# A helical minibinder against a DUF1877 protein, mutation by mutation

A lysine reached out from a loop of the target and hydrogen-bonded to the binder's backbone near its C-terminus. The target was a DUF1877 domain-containing protein from Streptomycetaceae, and the binder was a 66-residue design with two helices and an N-terminal loop.

Target sequence: MSMIGEYLRVTAAELDRAIQDPAWALDFAEEVQDAEEESELAPTEARHFSTSKTWDMLGFLLTRADFSVDVIHGEEPFAEGEDWGYGPPRYLRSERVCLAARALRATTYDQLVSGVNPADLTKADVYPLAGAYPLGWDEPGALEWGRHWYDGLTQFFEAAAAADDAMLMWLD

Starting binder: MKRPRKPTKKEIEVFLKQLEGLFEQFLDWYEDFIKNNNGNDKELLKEETEEFILKAITLYYVLFFY

Predicted starting complex, target first:
């Protein structure tokens, strides 16, 4: 089964409600995803963003770069009885979103991949190419795969920070 | 929230770009094979072609289903 990194930017009020009412949070996330399905909105215009399957490779690269905010998995779990896919969703409050946005803006994808040995991702069992024999992370273009989604993630976080939004995130 | 989804245009573009990379590797191998072997080792050609096909199928599966 596919594991897809998903994000929803929310107001502080919406975050507080999501924490207090997990069933509402799941319905709300589904409504926004449905409304934006096939919409071709830019990351700066949308309330929902997806890294697709790049979440684990981006996580590896960001950990290597010593990021202090977990922009891949989030920090605080909530709604731990609802089926969001793979584990509970997590959130970042707006202050952490702002810190994340500044760090993402300051760090280009070229900097993230500079000097990376692709075998290290395979060794670390990074989804989805690790364990996908005969493929591995050393295949042509494998490390470039994350660029589009990293650039989109950066734009999404910048837009959220500008609006003082919080962020919900989950693997679906 | 497992949601059936069509691949996005960008996801398809990424698959095709990575597939192109695999194919270029095969073509580079094939050019050397012809230069060094005149294409006479048909069993080796079969083995390398099957490996390329397996990689391509696996890439499709990994990007869209795994």
């Amino acid at each position: 089964m596919s594991m897809i990194g998903e994000y929803l930017r929310v107001t502080a009020a919406e975050l507080d409600r999501a924490i207090q009412d997990p069933a509402w949070a799941l319905d709300f996330a589904e409504e926004v995803q449905d409304a934006e399905e096939e919409s071709e909105l830019a990351p700066t215009e949308a309330r929902h963003f997806s890294t697709s399957k790049t979440w684990d490779m981006l996580g590896f690269l960001l950990t290597r770069a010593d990021f202090s905010v977990d922009v891949i998995h989030g920090e605080e779990p909530f709604a731990e009885g609802e089926d969001w896919g793979y584990g509970p969703p997590r959130y970042l409050r707006s202050e952490r979103v702002c810190l994340a946005a500044r760090a993402l803006r300051a760090t280009t994808y070229d900097q993230l991949v500079s000097g990376v040995n692709p075998a290290d991702l395979t060794k670390a069992d990074v989804y989805p190419l690790a364990g996908a024999y005969p493929l591995g992370w050393d295949e042509p273009g494998a490390l470039e795969w994350g660029r589009h989604w990293y650039d989109g993630l950066t734009q999404f976080f910048e837009a959220a920070a500008a609006a003082d939004d919080a962020m919900l995130m989950w693997l679906d | 929230m497992k949601r059936p989804r069509k691949p996005t245009k960008k996801e398809i573009e990424v698959f095709l770009k990575q597939l192109e990379g695999l194919f270029e590797q095969f073509l580079d191998w094939y050019e050397d094979f012809i230069k060094n072997n005149n294409g006479n080792d048909k069993e080796l050609l079969k083995e390398e072609t099957e490996e390329f096909i397996l990689k391509a199928i696996t890439l499709y599966y990994v990007l869209f289903f795994y």

The structures and outcomes were all computed rather than measured, with each effect judged by comparing predicted interfaces.

At the start, the binder's N-terminal loop ran along an acidic target helix bearing D34 and E38. Its first helix lay against target W145, H148 and W149, while its second crossed target P134 and L135 and ended beside that lysine, K53. Each mutant was made from the best design so far, which served as the baseline for comparison.

## 1. K6I

For the K6I mutant, binding was expected to be far weaker than the baseline's. K6, in the binder's N-terminal loop, had formed a salt bridge with target E38, and with isoleucine there the binder could not be placed reliably. A short, branched hydrocarbon cannot pair with a carboxylate, so the loop may have lost an important tether.

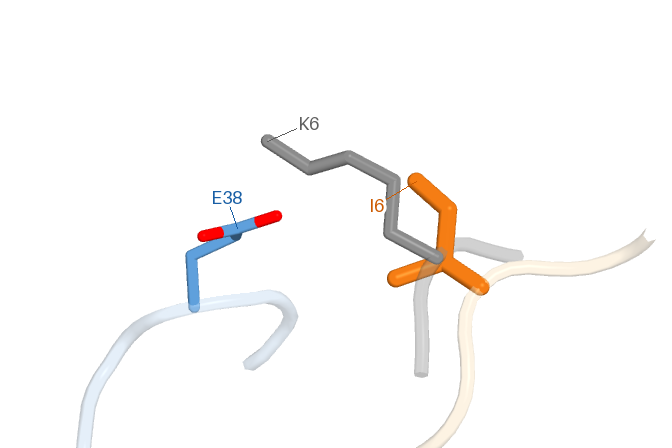
K6I laid onto the earlier pose, with the old side chain in gray, the new one in orange and target E38 in blue. Throughout, dashed lines are the polar contacts of just the one model drawn; a bond that most other predictions lack is treated as absent in the text.

## 2. E11D

Against the target, E11D was predicted to perform better than the baseline. On the binder's first helix, E11 had hydrogen-bonded to target S52 and rested against W149, whereas the shorter aspartate only grazed them. Elsewhere, binder Q18, L22 and T58 picked up target G141, P140 and A132, respectively, and binder K2 left target M1. Removing a methylene while keeping the charge may have let the helices settle more closely. E11D was carried forward.

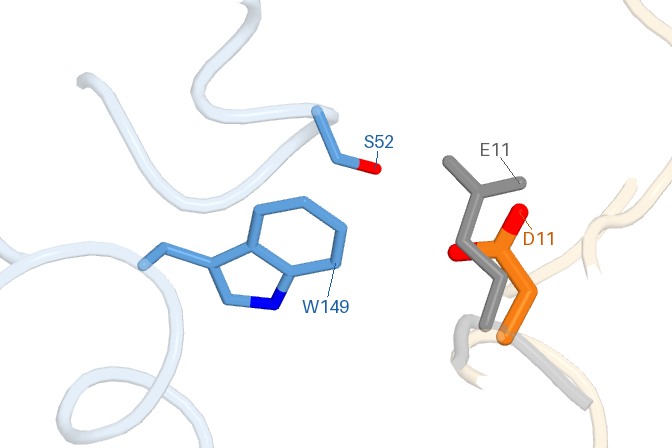
E11D beside target S52 and W149.

## 3. R5F

Between the baseline and R5F, the better predicted binder was the mutant, by a wide margin. In the binder's loop, R5 had made a salt bridge with target E6 and a hydrogen bond to Q33. Phenylalanine instead lay against target I4 and K53, where the isoleucine and the lysine's aliphatic stem probably offered the ring a good nonpolar seat. Binder K6 gained a salt bridge to target E37 and binder D11 engaged target S52 and W149, although binder K55 lost its packing against target E139. R5F joined E11D in the baseline.

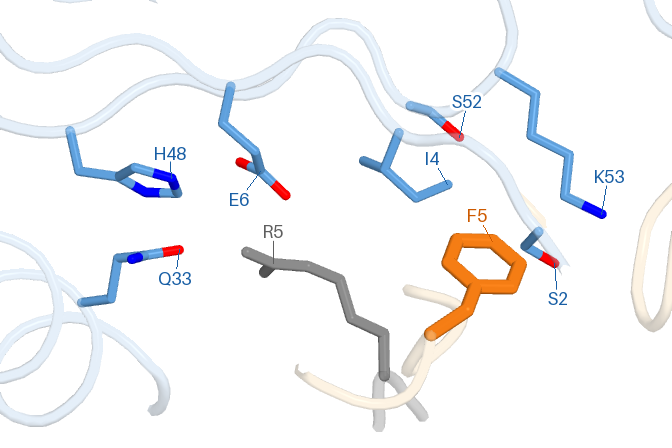
R5F among target residues including I4, E6, Q33 and K53.

## 4. D11H

With D11H, the expectation was weaker binding than the baseline's. Like the aspartate, histidine hydrogen-bonded to target S52 and touched W149, so the contacts did not explain the drop. Its greater bulk or the missing negative charge may have mattered.

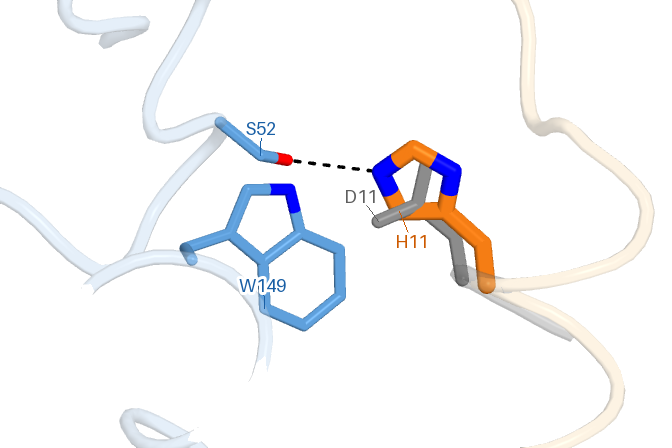
D11H with target S52 and W149.

## 5. M1G

M1G performed on par with the baseline in the predictions. The binder's first methionine had nestled among target L26, E30, W84, W170 and D172, with a main-chain hydrogen bond to D83. Glycine gave these up and bonded through its backbone to target Y86, while the backbone of binder K2 found target D172. The terminus seemed able to rearrange at little cost, and the baseline kept methionine.

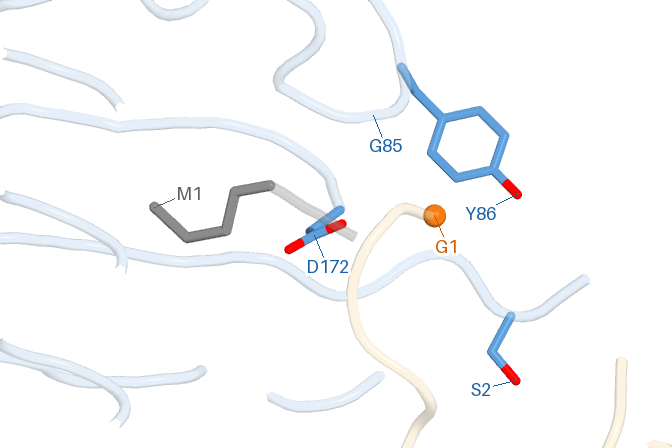
M1G, with the old binder laid onto the new pose, near target S2, G85, Y86 and D172.

## 6. Q25M

Of the baseline and Q25M, neither was computed to be the better binder. Glutamine and methionine both leaned on target P140 from the binder's first helix. Their similar reach apparently mattered more than their polarity, and Q25 stayed.

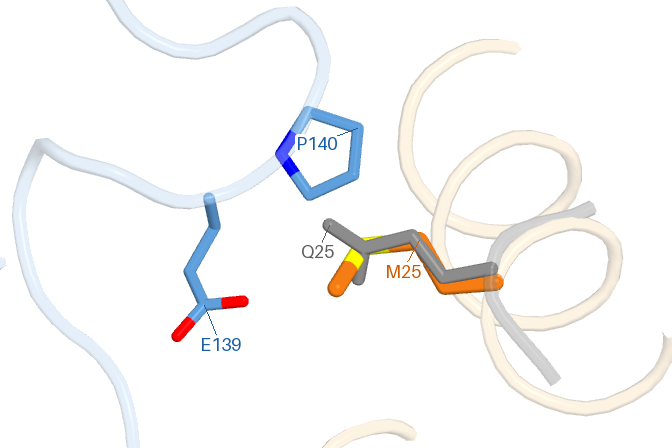
Q25M near target E139 and P140.

## 7. L59P

For L59P, predicted binding fell far below the baseline's. L59 had met target L135 from within the binder's second helix, and the mutant yielded no trustworthy docked arrangement. Proline lacks the amide hydrogen that a helix needs, so it probably distorted this stretch as well as removing a hydrophobic contact.

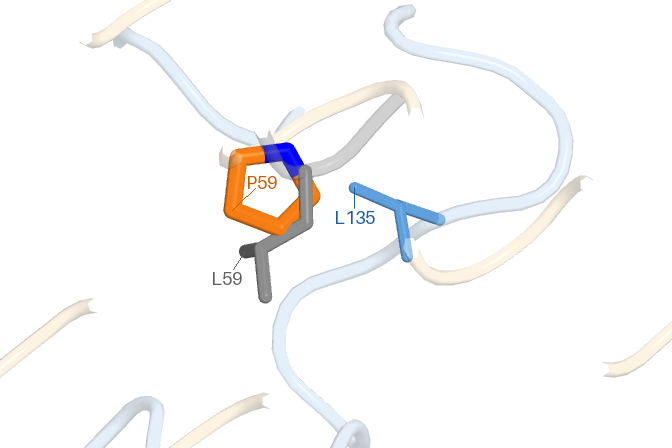
L59P laid onto the earlier pose, beside target L135.

## 8. K10L

Against the target, K10L was modelled as performing worse than the baseline. Leucine kept the lysine's contacts with target H148 and W149, early in the binder's first helix. However, packing was lost between binder D11 and target W149, and between binder M1 and target E30. The branched side chain may have fitted these rings less comfortably than a flexible lysine, shifting its neighbours.

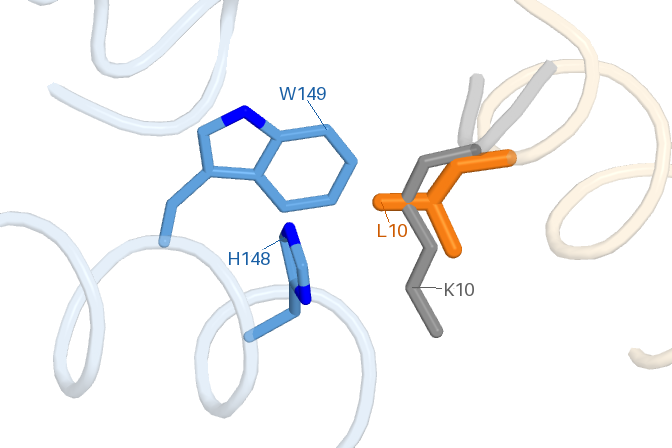
K10L against target H148 and W149.

## 9. L59W

Between the baseline and L59W, the predictions favored the baseline. Where leucine had touched only target L135, tryptophan also reached L129, E139, A142 and W145, and further contacts formed nearby. Yet binder D11 let go of target S52 and W149, and binder L22 left target P140. The indole may have made room for itself at the first helix's expense, so a larger local footprint did not mean a better interface.

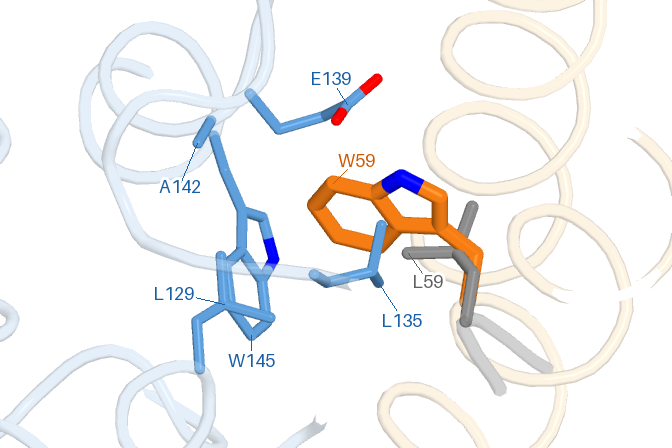
L59W among target L129, L135, E139, A142 and W145.

## 10. E51T

For E51T, expected binding was about level with the baseline's. Neither side chain made a lasting contact with the target from this position on the second helix, which probably explained the indifference. Binder L22 lost target P140 here too, suggesting that this contact alone counted for little. The mutation was not kept.

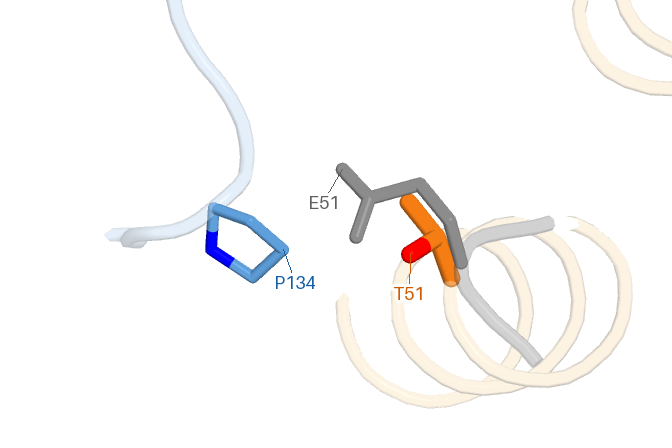
E51T with target P134.

## 11. D11L

D11L was predicted to fare far worse against the target than the baseline. Leucine could not reproduce the hydrogen bond to target S52 and scarcely brushed either it or W149. Farther along the helix, binder Q18 and L22 lost target G141 and P140, and the N-terminal contacts reshuffled. A purely aliphatic group seemed poorly suited to a spot facing a serine hydroxyl.

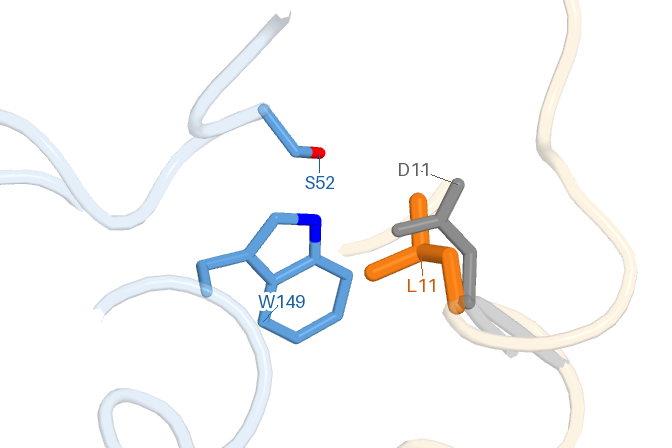
D11L beside target S52 and W149.

## 12. Q18R

Of the baseline and Q18R, the better modelled binder was the baseline. Q18, on the binder's first helix, had rested on target G141. Arginine kept that contact, reached target A142 and hydrogen-bonded to the backbone of P140, but binder D11 and L22 came away from target W149 and P140. Fitting a longer, charged side chain here may have nudged the helix out of position.

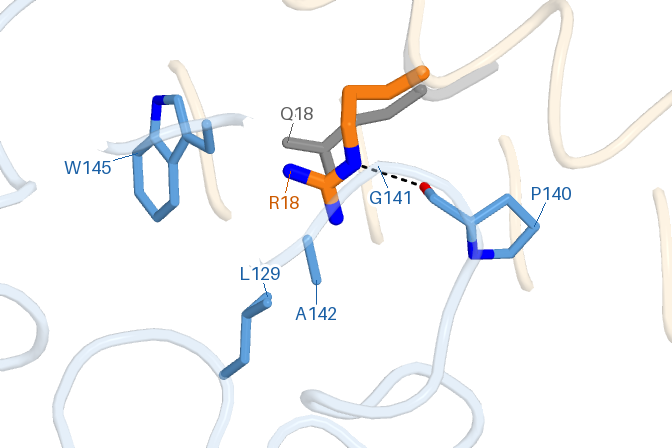
Q18R near target residues including P140, G141 and A142.

## 13. Q25K

With Q25K, binding was expected to roughly match the baseline's. Lysine still lay on target P140 and added a salt bridge to E139, while binder L22 moved from the proline to that glutamate. The new ion pair may only have repaid the cost of shedding water from its charges. The baseline was unchanged.

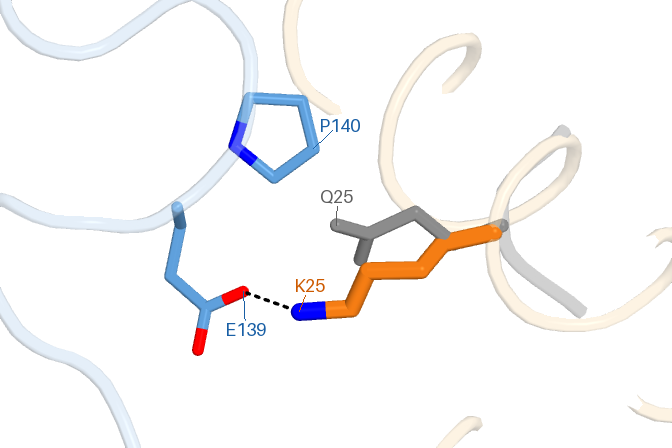
Q25K with target E139 and P140.

## 14. L59A

Against the target, L59A performed worse than the baseline in the modelling. Alanine hardly reached target L135. Binder L22 took up contact with that leucine amid other rearrangements, while binder Q18 lost target G141 and binder Y66 stopped packing against target Y127. Taken with proline and tryptophan, this suggested that position 59 needed a helix-compatible hydrophobe of intermediate size.

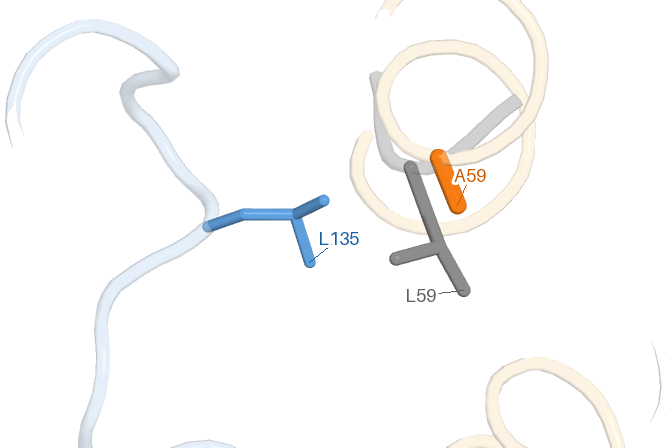
L59A beside target L135.

## 15. M1R

Between the baseline and M1R, the predictions picked no clear winner. Arginine left the methionine's largely hydrophobic seat for target S2, I4 and D172, making a salt bridge to E6 and hydrogen bonds with Y86 and D172. As with glycine, one arrangement of the binder's terminus seemed about as good as another, and methionine remained.

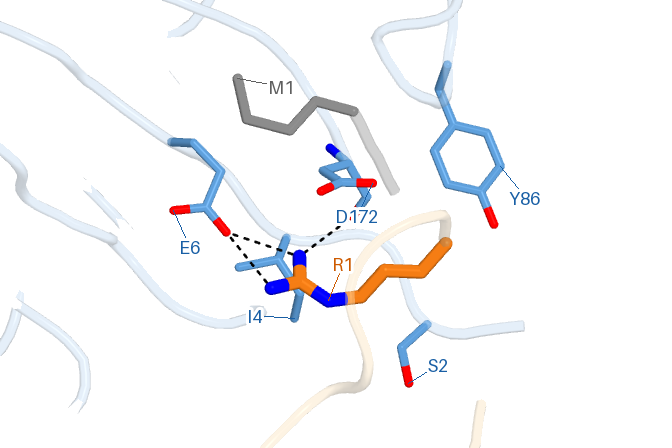
M1R, with the old binder laid onto the new pose, among target S2, I4, E6, Y86 and D172.

## 16. Q18S

For Q18S, computed binding was weaker than the baseline's. Serine lost the glutamine's contact with target G141 and found no stable replacement, and binder L22 lost target P140. Since arginine had also fallen short, glutamine's middling length appeared to suit the gap.

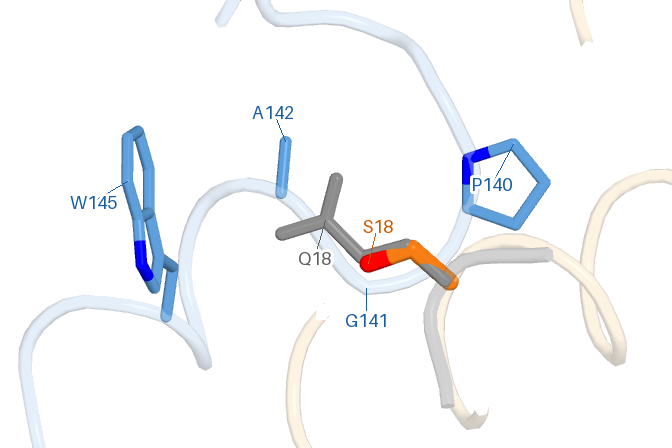
Q18S near target P140, G141, A142 and W145.

## 17. D11F

D11F was predicted to perform worse than the baseline. The ring settled against target W145 and W149, but the hydrogen bond to S52 disappeared, and binder K10 and L22 lost target W149 and P140. Aromatic packing may have softened the penalty seen with leucine without making up for the small carboxylate.

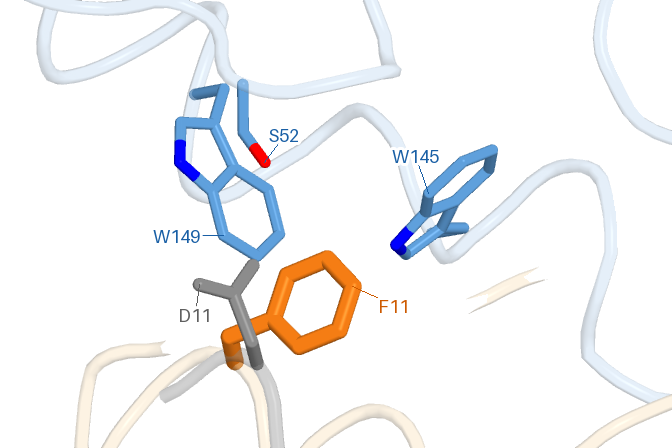
D11F with target S52, W145 and W149.

## 18. L63F

Of the baseline and L63F, the better predicted binder was the mutant. Near the end of the binder's second helix, both residues touched target W145 and hydrogen-bonded through their backbone to K53. No new partner appeared, and binder K55 lost target P134, so the contacts alone did not account for the gain. A phenyl ring may simply have fitted the indole better. L63F was kept.

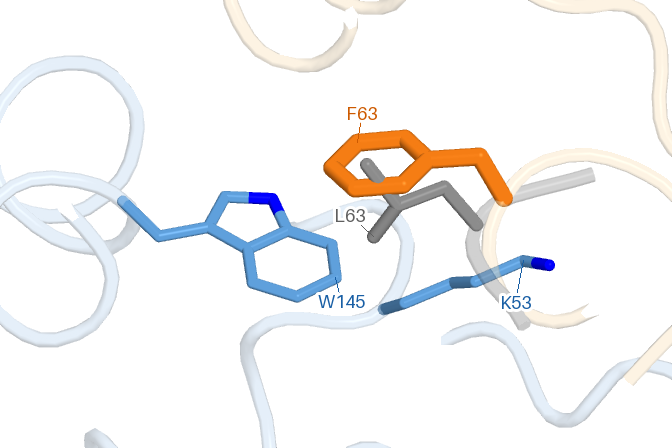
L63F beside target K53 and W145.

## What the target wanted

The best design of the series combined R5F, E11D and L63F, and its confidently predicted interface ranked far above the starting one.

Final binder: MKRPFKPTKKDIEVFLKQLEGLFEQFLDWYEDFIKNNNGNDKELLKEETEEFILKAITLYYVFFFY

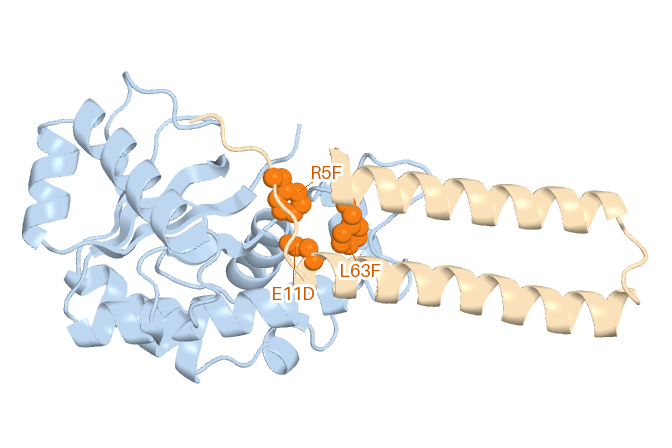
The final complex, with the target in pale blue, the binder in pale orange and the side chains from R5F, E11D and L63F as orange spheres.

In the binder's N-terminal loop, the predictions favored a phenyl ring at position 5, against target I4 and K53, and a lysine at 6 facing the acidic helix. Along the first helix, they favored lysine at 10 over target H148 and W149, a short carboxylate at 11 for target S52, and glutamine at 18 against target G141. On the second, they favored leucine at 59 for target L135 and phenylalanine at 63 for target W145. Binder R3, V14, L54, K55 and T58 also lined the interface, and the backbones of V62 and Y66 joined that of F63 in holding target K53, although of these only position 63 was varied.

Binder positions 1, 25 and 51 tolerated the substitutions tried, with no predicted benefit. The predictions argued against aliphatic replacements for the lysines at 6 and 10, bulkier or nonpolar residues at 11, a much longer or shorter side chain at 18, and proline or a large change of size at 59.